Designing a minibinder against the small subunit of nitrite reductase

The target is the small subunit of a bacterial nitrite reductase (NADH).

Target sequence: MAINKATFQKVCEITDIIPGTGVCALFNGEQVAIFRPTDALNVLAISNHDPFACANVLSRGLICQHQDELWVASPLKKQRFNLTTGVCLEDESFNVKAYKARVDNGAVELSL

Starting binder sequence: GSKYSVVGEGGKIYVFLENVSDKKLEKIKEFLKESTTEYDFKNKIIIFMGPRPKGMKKSGEFNPHADFVLALVRHVLEQ

The predicted pose of the binder on its target:
Amino acid sequence: MAINKATFQKVCEITDIIPGTGVCALFNGEQVAIFRPTDALNVLAISNHDPFACANVLSRGLICQHQDELWVASPLKKQRFNLTTGVCLEDESFNVKAYKARVDNGAVELSL
Amino acid sequence: GSKYSVVGEGGKIYVFLENVSDKKLEKIKEFLKESTTEYDFKNKIIIFMGPRPKGMKKSGEFNPHADFVLALVRHVLEQ
Repeated sequence: MAINKATFQKVCEITDIIPGTGVCALFNGEQVAIFRPTDALNVLAISNHDPFACANVLSRGLICQHQDELWVASPLKKQRFNLTTGVCLEDESFNVKAYKARVDNGAVELSL
Repeated sequence: GSKYSVVGEGGKIYVFLENVSDKKLEKIKEFLKESTTEYDFKNKIIIFMGPRPKGMKKSGEFNPHADFVLALVRHVLEQ
């Protein structure tokens, strides 16, 4: 069996994500929050799991800008996670996983 | 104490809230009003469509809207 760490898999269409919001997809058994920050055809993806709430809720958080980077604030606990790196702004010991994500011909795709 | 249960029927999901104060119910409503998903409330029952095809590929085992609603309810009830 070949292991292809850069293989992108389609999880939804870009039109499934309202600009300024996020959705949750199941990717390799993991819940991934996929965000479309603007009307542009680009996405950012992190784990949907909020380690402070112990719940899969981050896709429903508020996208915000801080120091020219994009973050999501947990809808339940309000800590902010960097959408590119997964770093928690308020407590870096509670970072979340960031995923490779792209839009290809209208398809939103994730990679390991 | 405060409890909840979930029933799926007729393409809808019903979350029944038991022994939940009006204050906690209003807190749940406040969280949900910022959602892009429409929710109905009847007699402390949260009603929404499921399974949900909005941006998600599957039915059945994976329902992120239900997961979110249940996480929210649990969070509020533990306050």

All structures and effects on binding here are computed estimates, untested by experiment.

Where is a binder with S to N at position 35, F to Q at position 62 and A to S at position 71 predicted to land relative to the starting design?

Result: Below it. The substitutions sit in the first helix, a loop and the third helix, respectively. Neither design can be placed reliably on the target, so contacts offer no explanation, and no single change can be blamed.

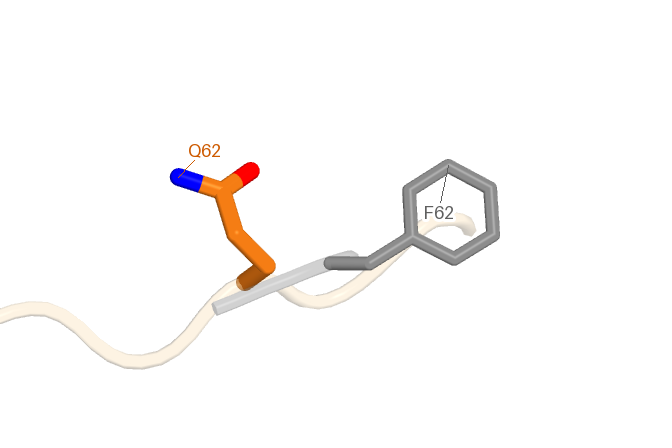
F to Q at position 62, with the old binder overlaid on the new pose, the old side chain gray and the new one orange; target residues would be blue, but none is near enough to draw. In every panel, a dashed line is a polar contact in that particular model; the description keeps to bonds found in a majority of the models.

Is predicted binding lost with F to H at position 62?

Result: Yes, it declines. Histidine keeps a ring in this binder loop but is smaller and more polar. The position may prefer a hydrophobic side chain, though there is no dependable binding geometry to check this against.

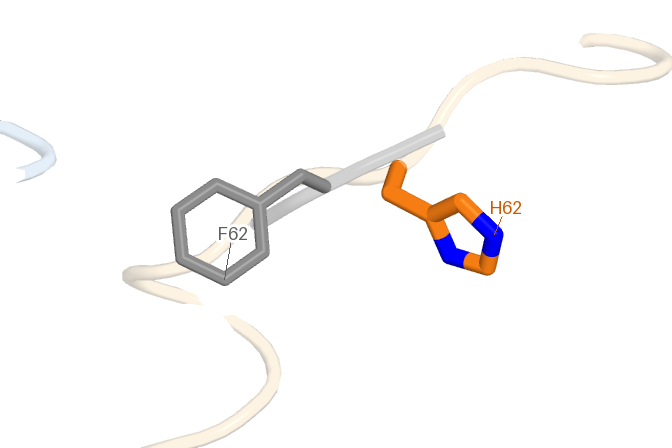
F to H at position 62, with the old binder overlaid on the new pose and no target residue near enough to draw.

Relative to the starting design, is the variant with P to V at position 64 expected to bind more tightly or more loosely?

Result: More loosely. Proline restrains the backbone early in the binder's third helix, and losing that restraint could be the cost. The placement of both designs is too uncertain to compare contacts.

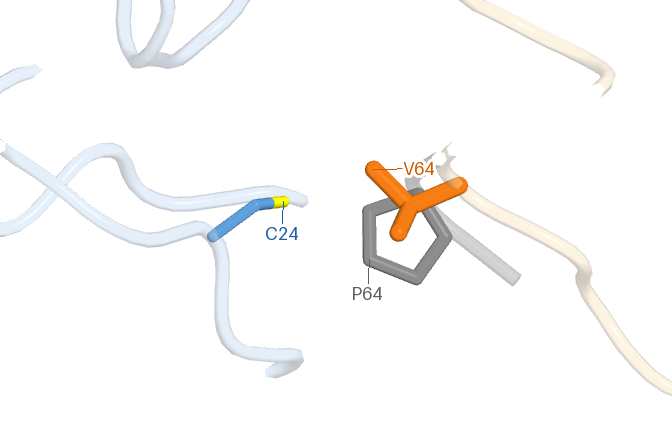
P to V at position 64, with target C24.

Where does F to A at position 62 land in the predictions, relative to the starting design?

Result: Below it. Alanine trims the ring back to a methyl group, and the binder still finds no clear seat. As with histidine, the outcome suggests that phenylalanine's nonpolar bulk is useful here.

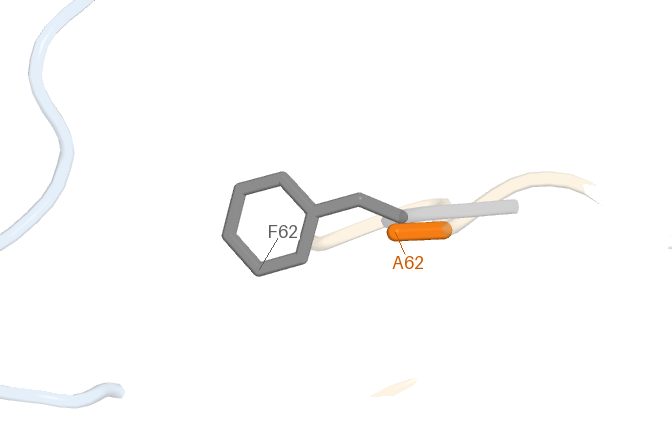
F to A at position 62, with the old binder overlaid on the new pose and no target residue within drawing range.

Is predicted binding lost with S to N at position 35 alone?

Result: No, it's gained, and this becomes the best design so far. The binder now has a credible placement, with its N35 grazing target P75, although so light a contact hardly explains the gain. The first variant's decline appears to come from position 62, position 71 or both.

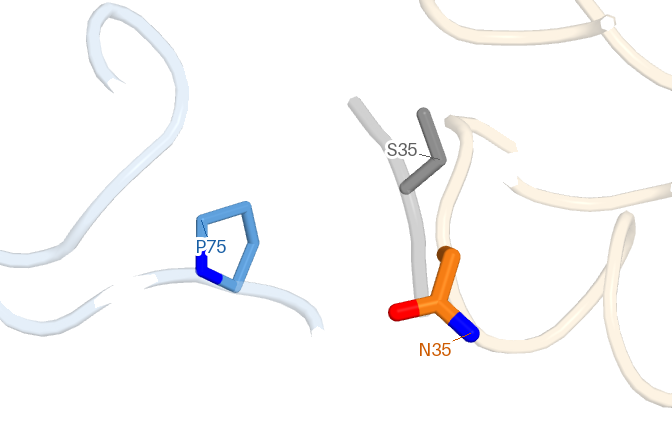
S to N at position 35 beside target P75, with the old binder overlaid on the new pose.

Compared with this N35 design, do F to S at position 62, P to L at position 64 and H to Y at position 65 give a tighter or a looser modelled binder?

Result: Much looser. Beforehand, binder F62 rests against target C24, A25, L26 and Q31, a largely nonpolar patch of strands. Binder P64 also meets target C24, and binder H65 brushes target R60. The variant has no reliable placement. Stripping the ring from that patch is a plausible cause, but the three changes are not separated.

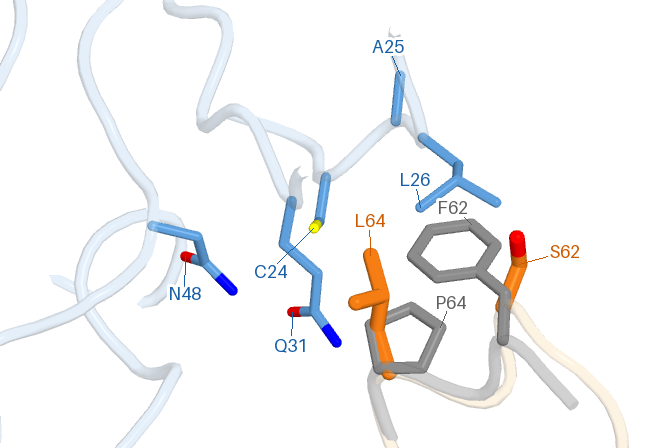
F to S at position 62 and P to L at position 64, overlaid on the earlier pose, with target C24, A25, L26, Q31 and N48.

Where is A to G at position 71 predicted to land relative to the best design so far?

Result: Far below it. Binder A71 only skims target A55, V57 and L76, yet with glycine the complex becomes uncertain. The methyl group may fill a small hydrophobic space, or glycine's flexibility may weaken the third helix.

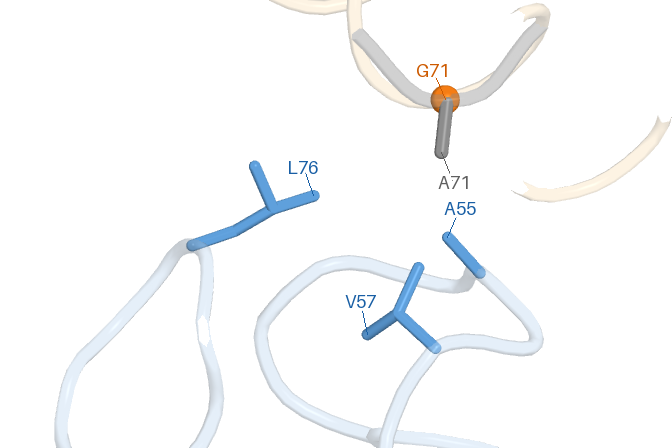
A to G at position 71, overlaid on the earlier pose, with target A55, V57 and L76.

Is modelled binding lost with H to W at position 65, D to N at position 67 and A to L at position 71?

Result: Yes, it declines sharply. Binder D67 normally hydrogen bonds to target Q31, while its helix neighbours H65 and A71 make only light contacts. With a charge removed and two side chains enlarged, no trustworthy arrangement remains. Crowding, the lost charge or both could be responsible.

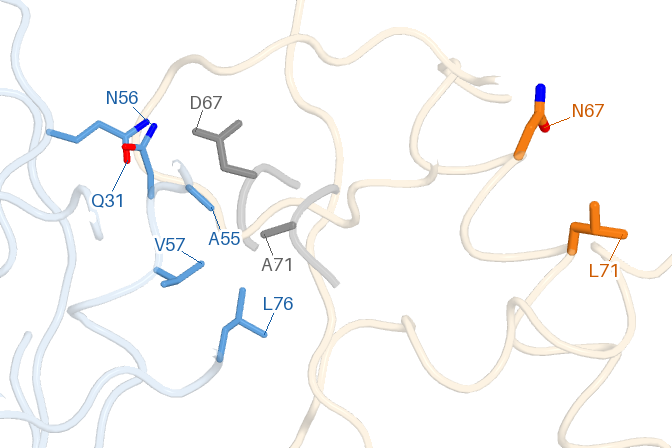
D to N at position 67 and A to L at position 71, overlaid on the earlier pose, with target Q31, A55, N56, V57 and L76.

Is a variant with F to L at position 31, N to H at position 35 and R to S at position 74 predicted to be tighter or looser than the best design so far?

Result: Looser. Before the change, binder F31 leans on target L76, binder N35 grazes target P75, and binder R74 hydrogen bonds to the backbone of target A53 and C54. Serine is probably too short for those bonds, but the variant's placement is unclear and any of the substitutions might contribute.

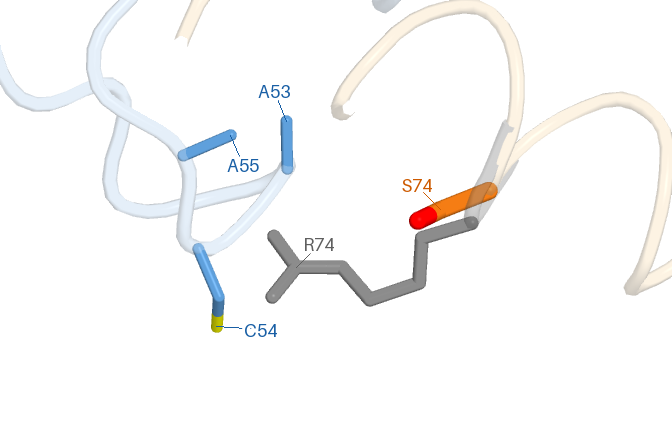
R to S at position 74, with target A53, C54 and A55.

Where do the predictions put F to I at position 31, F to M at position 62 and H to D at position 75, relative to the best design so far?

Result: Far below it. The binder gives up the rings that meet target L76 and the strand patch, along with a histidine lying lightly against target L76 and K77. Isoleucine and methionine are still hydrophobic, so shape may matter, but three changes and an unresolved complex leave the cause open.

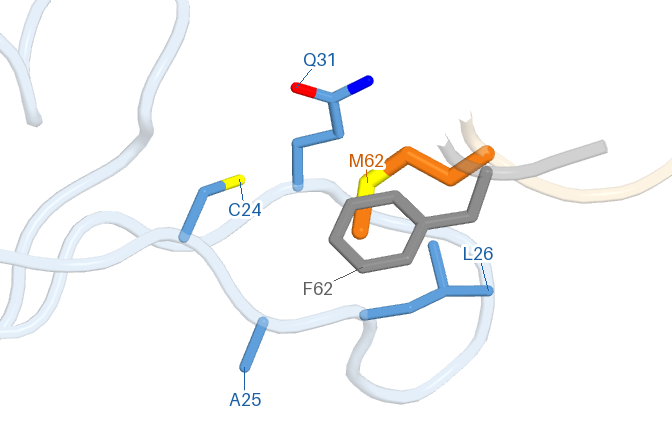
F to M at position 62, overlaid on the earlier pose, with target C24, A25, L26 and Q31.

Is predicted binding lost with N to H at position 35 alone?

Result: No, there is a large gain, and H35 is carried forward. Histidine grazes target P75 just as asparagine does, so this contact does not explain the improvement. The earlier variant containing H35 was presumably held back by position 31, position 74 or both.

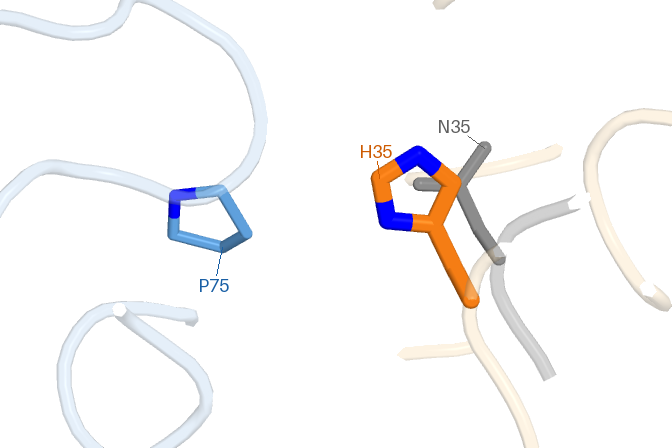
N to H at position 35, with target P75.

Relative to this H35 design, does T to F at position 36 make a tighter or a looser computed binder?

Result: Much looser. In its binder loop, T36 has no consistent partner, whereas F36 lies against target R60. An aromatic ring can pair well with arginine, so the new contact does not account for the drop. Adding a contact is no guarantee of a better design.

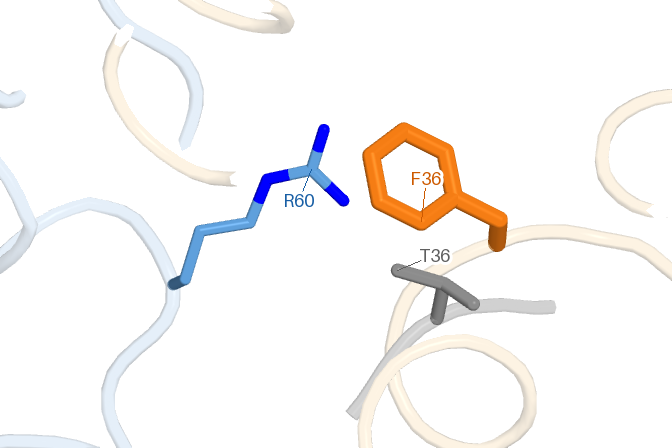
T to F at position 36, with target R60.

Where is H to I at position 75 expected to land relative to the best design so far?

Result: Far below it. Binder H75 now sits against target L76, and with isoleucine the binder cannot be positioned with confidence. Although isoleucine might seem a natural partner for leucine, its branched shape may fit less well than a flat, polar ring.

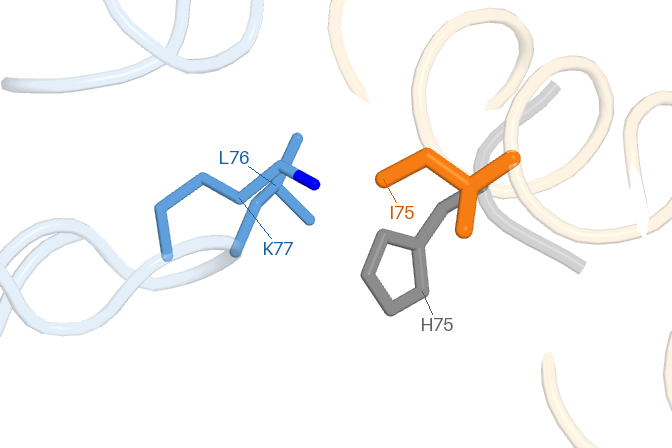
H to I at position 75, with target L76 and K77.

Is predicted binding lost with T to F at position 36, H to D at position 65 and L to V at position 72?

Result: No, it's gained, and all three substitutions are kept. Binder D65 forms a salt bridge with target R60, replacing histidine's hydrogen bond. Binder F36 settles against the same arginine, and the backbone of binder H35 gains a hydrogen bond to it. Binder V72, like the leucine before it, only brushes target L76.

Since F36 alone does so poorly, its effect evidently depends on the other changes. Perhaps the negative charge holds the arginine where the ring and backbone can both meet it, but no variant isolates D65 or V72.

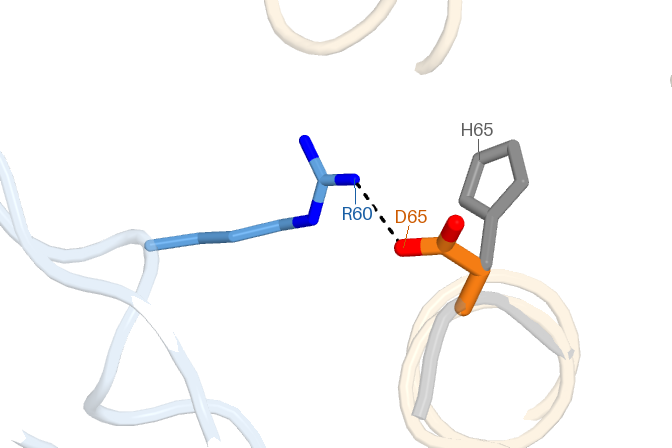
H to D at position 65, with target R60.

Against this updated design, is the variant with R to F at position 74 modelled as tighter or looser?

Result: Much looser. Binder R74 donates hydrogen bonds to the backbone of target A53 and C54. Phenylalanine cannot do so and finds no lasting contact. The backbone bond from binder H35 to target R60 also disappears, and a new contact between binder H75 and target K77 apparently fails to compensate.

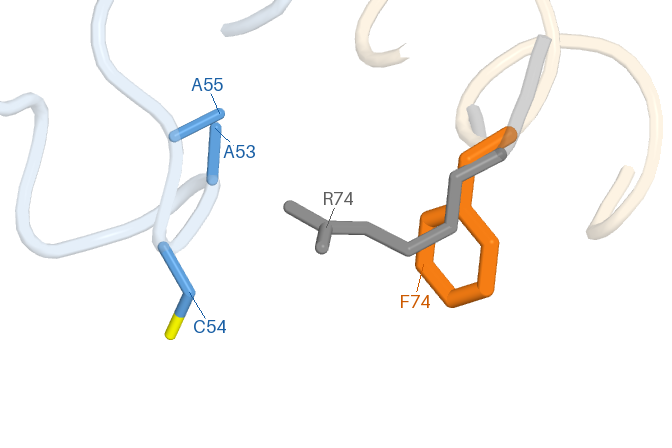
R to F at position 74, with target A53, C54 and A55.

Where is F to Y at position 68 predicted to land relative to the best design so far?

Result: Far below it. Both rings reach from the binder's third helix to target V57, R60 and P75, so the contacts do not explain the difference. Tyrosine's extra hydroxyl may crowd the site or be buried without a good partner.

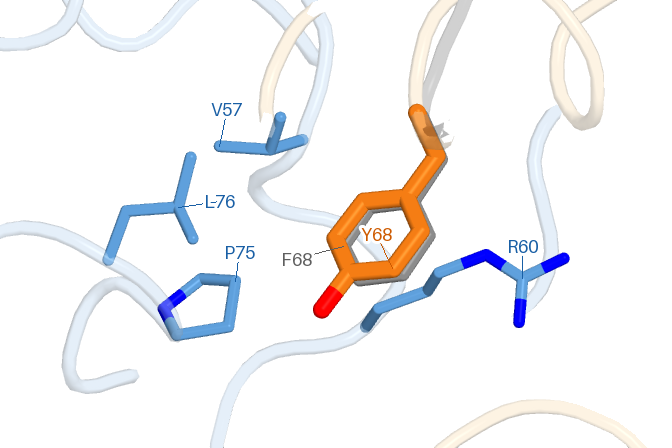
F to Y at position 68, with target V57, R60, P75 and L76.

Is computed binding lost with D to S at position 67?

Result: Yes, it declines steeply. Binder D67 hydrogen bonds to both Q31 and N56 of the target, while the shorter serine holds only Q31. The binder shifts, breaking contacts of its F36, P64 and F68 with target R60, C24 and P75, respectively. Binder H75 newly meets target A53 and hydrogen bonds to its backbone, seemingly a poor exchange.

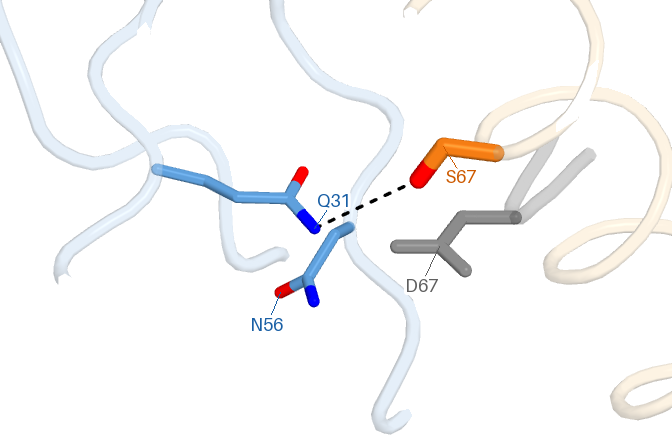
D to S at position 67, with target Q31 and N56.

Relative to the best design so far, is D to N at position 67 expected to give a tighter or a looser binder?

Result: Much looser. Asparagine is about the size of aspartate, yet it too keeps the bond to target Q31 and loses N56. The binder shifts again, and its R74 lets go of the backbone of target A53 and C54. Size alone therefore seems insufficient, and the site probably favors a charged group with two accepting oxygens.

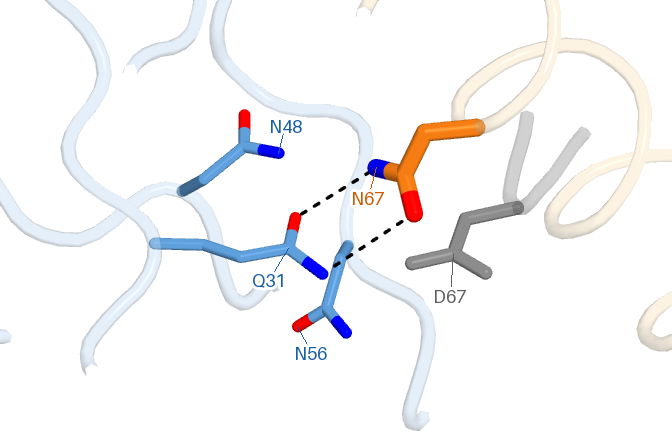
D to N at position 67, with target Q31, N48 and N56.

The best design overall carries S to H at position 35, T to F at position 36, H to D at position 65 and L to V at position 72. It is predicted to bind far better than the start, with a confidently modelled interface.

Final binder sequence: GSKYSVVGEGGKIYVFLENVSDKKLEKIKEFLKEHFTEYDFKNKIIIFMGPRPKGMKKSGEFNPDADFVLAVVRHVLEQ

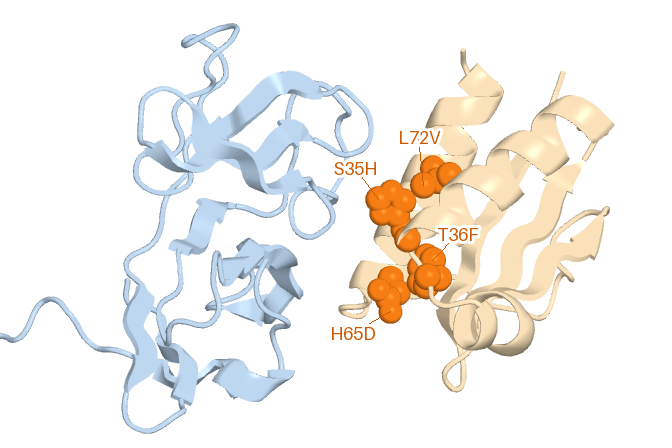
The whole final complex, with the target pale blue, the binder pale orange and side chains that differ from the start as orange spheres.

What, then, does this target want from a binder? The predictions favor rings against its nonpolar surfaces. Binder F62 covers target C24, A25, L26 and Q31, with binder P64 alongside on C24. Binder F68 meets target V57, R60 and P75, while binder F31 and H75 rest on target L76. Single substitutions support the choices at 62, 64, 68 and 75, whereas position 31 is changed only in combinations.

Among polar contacts, the predictions favor aspartate at binder position 67 to bridge target Q31 and N56, and arginine at binder position 74 to reach the backbone of target A53 and C54. Histidine is the best of the residues tried at binder position 35. Around target R60, binder F36 and D65 are favored as part of a set that includes V72.

The predictions argue against introducing F36 alone, shrinking the ring at binder position 62, adding a hydroxyl at 68, putting glycine at 71, or removing the charge at 67 or 74. They also discourage adding hydrophobic side chains indiscriminately, since phenylalanine at 74 and isoleucine at 75 both fare far worse than the polar residues they replace.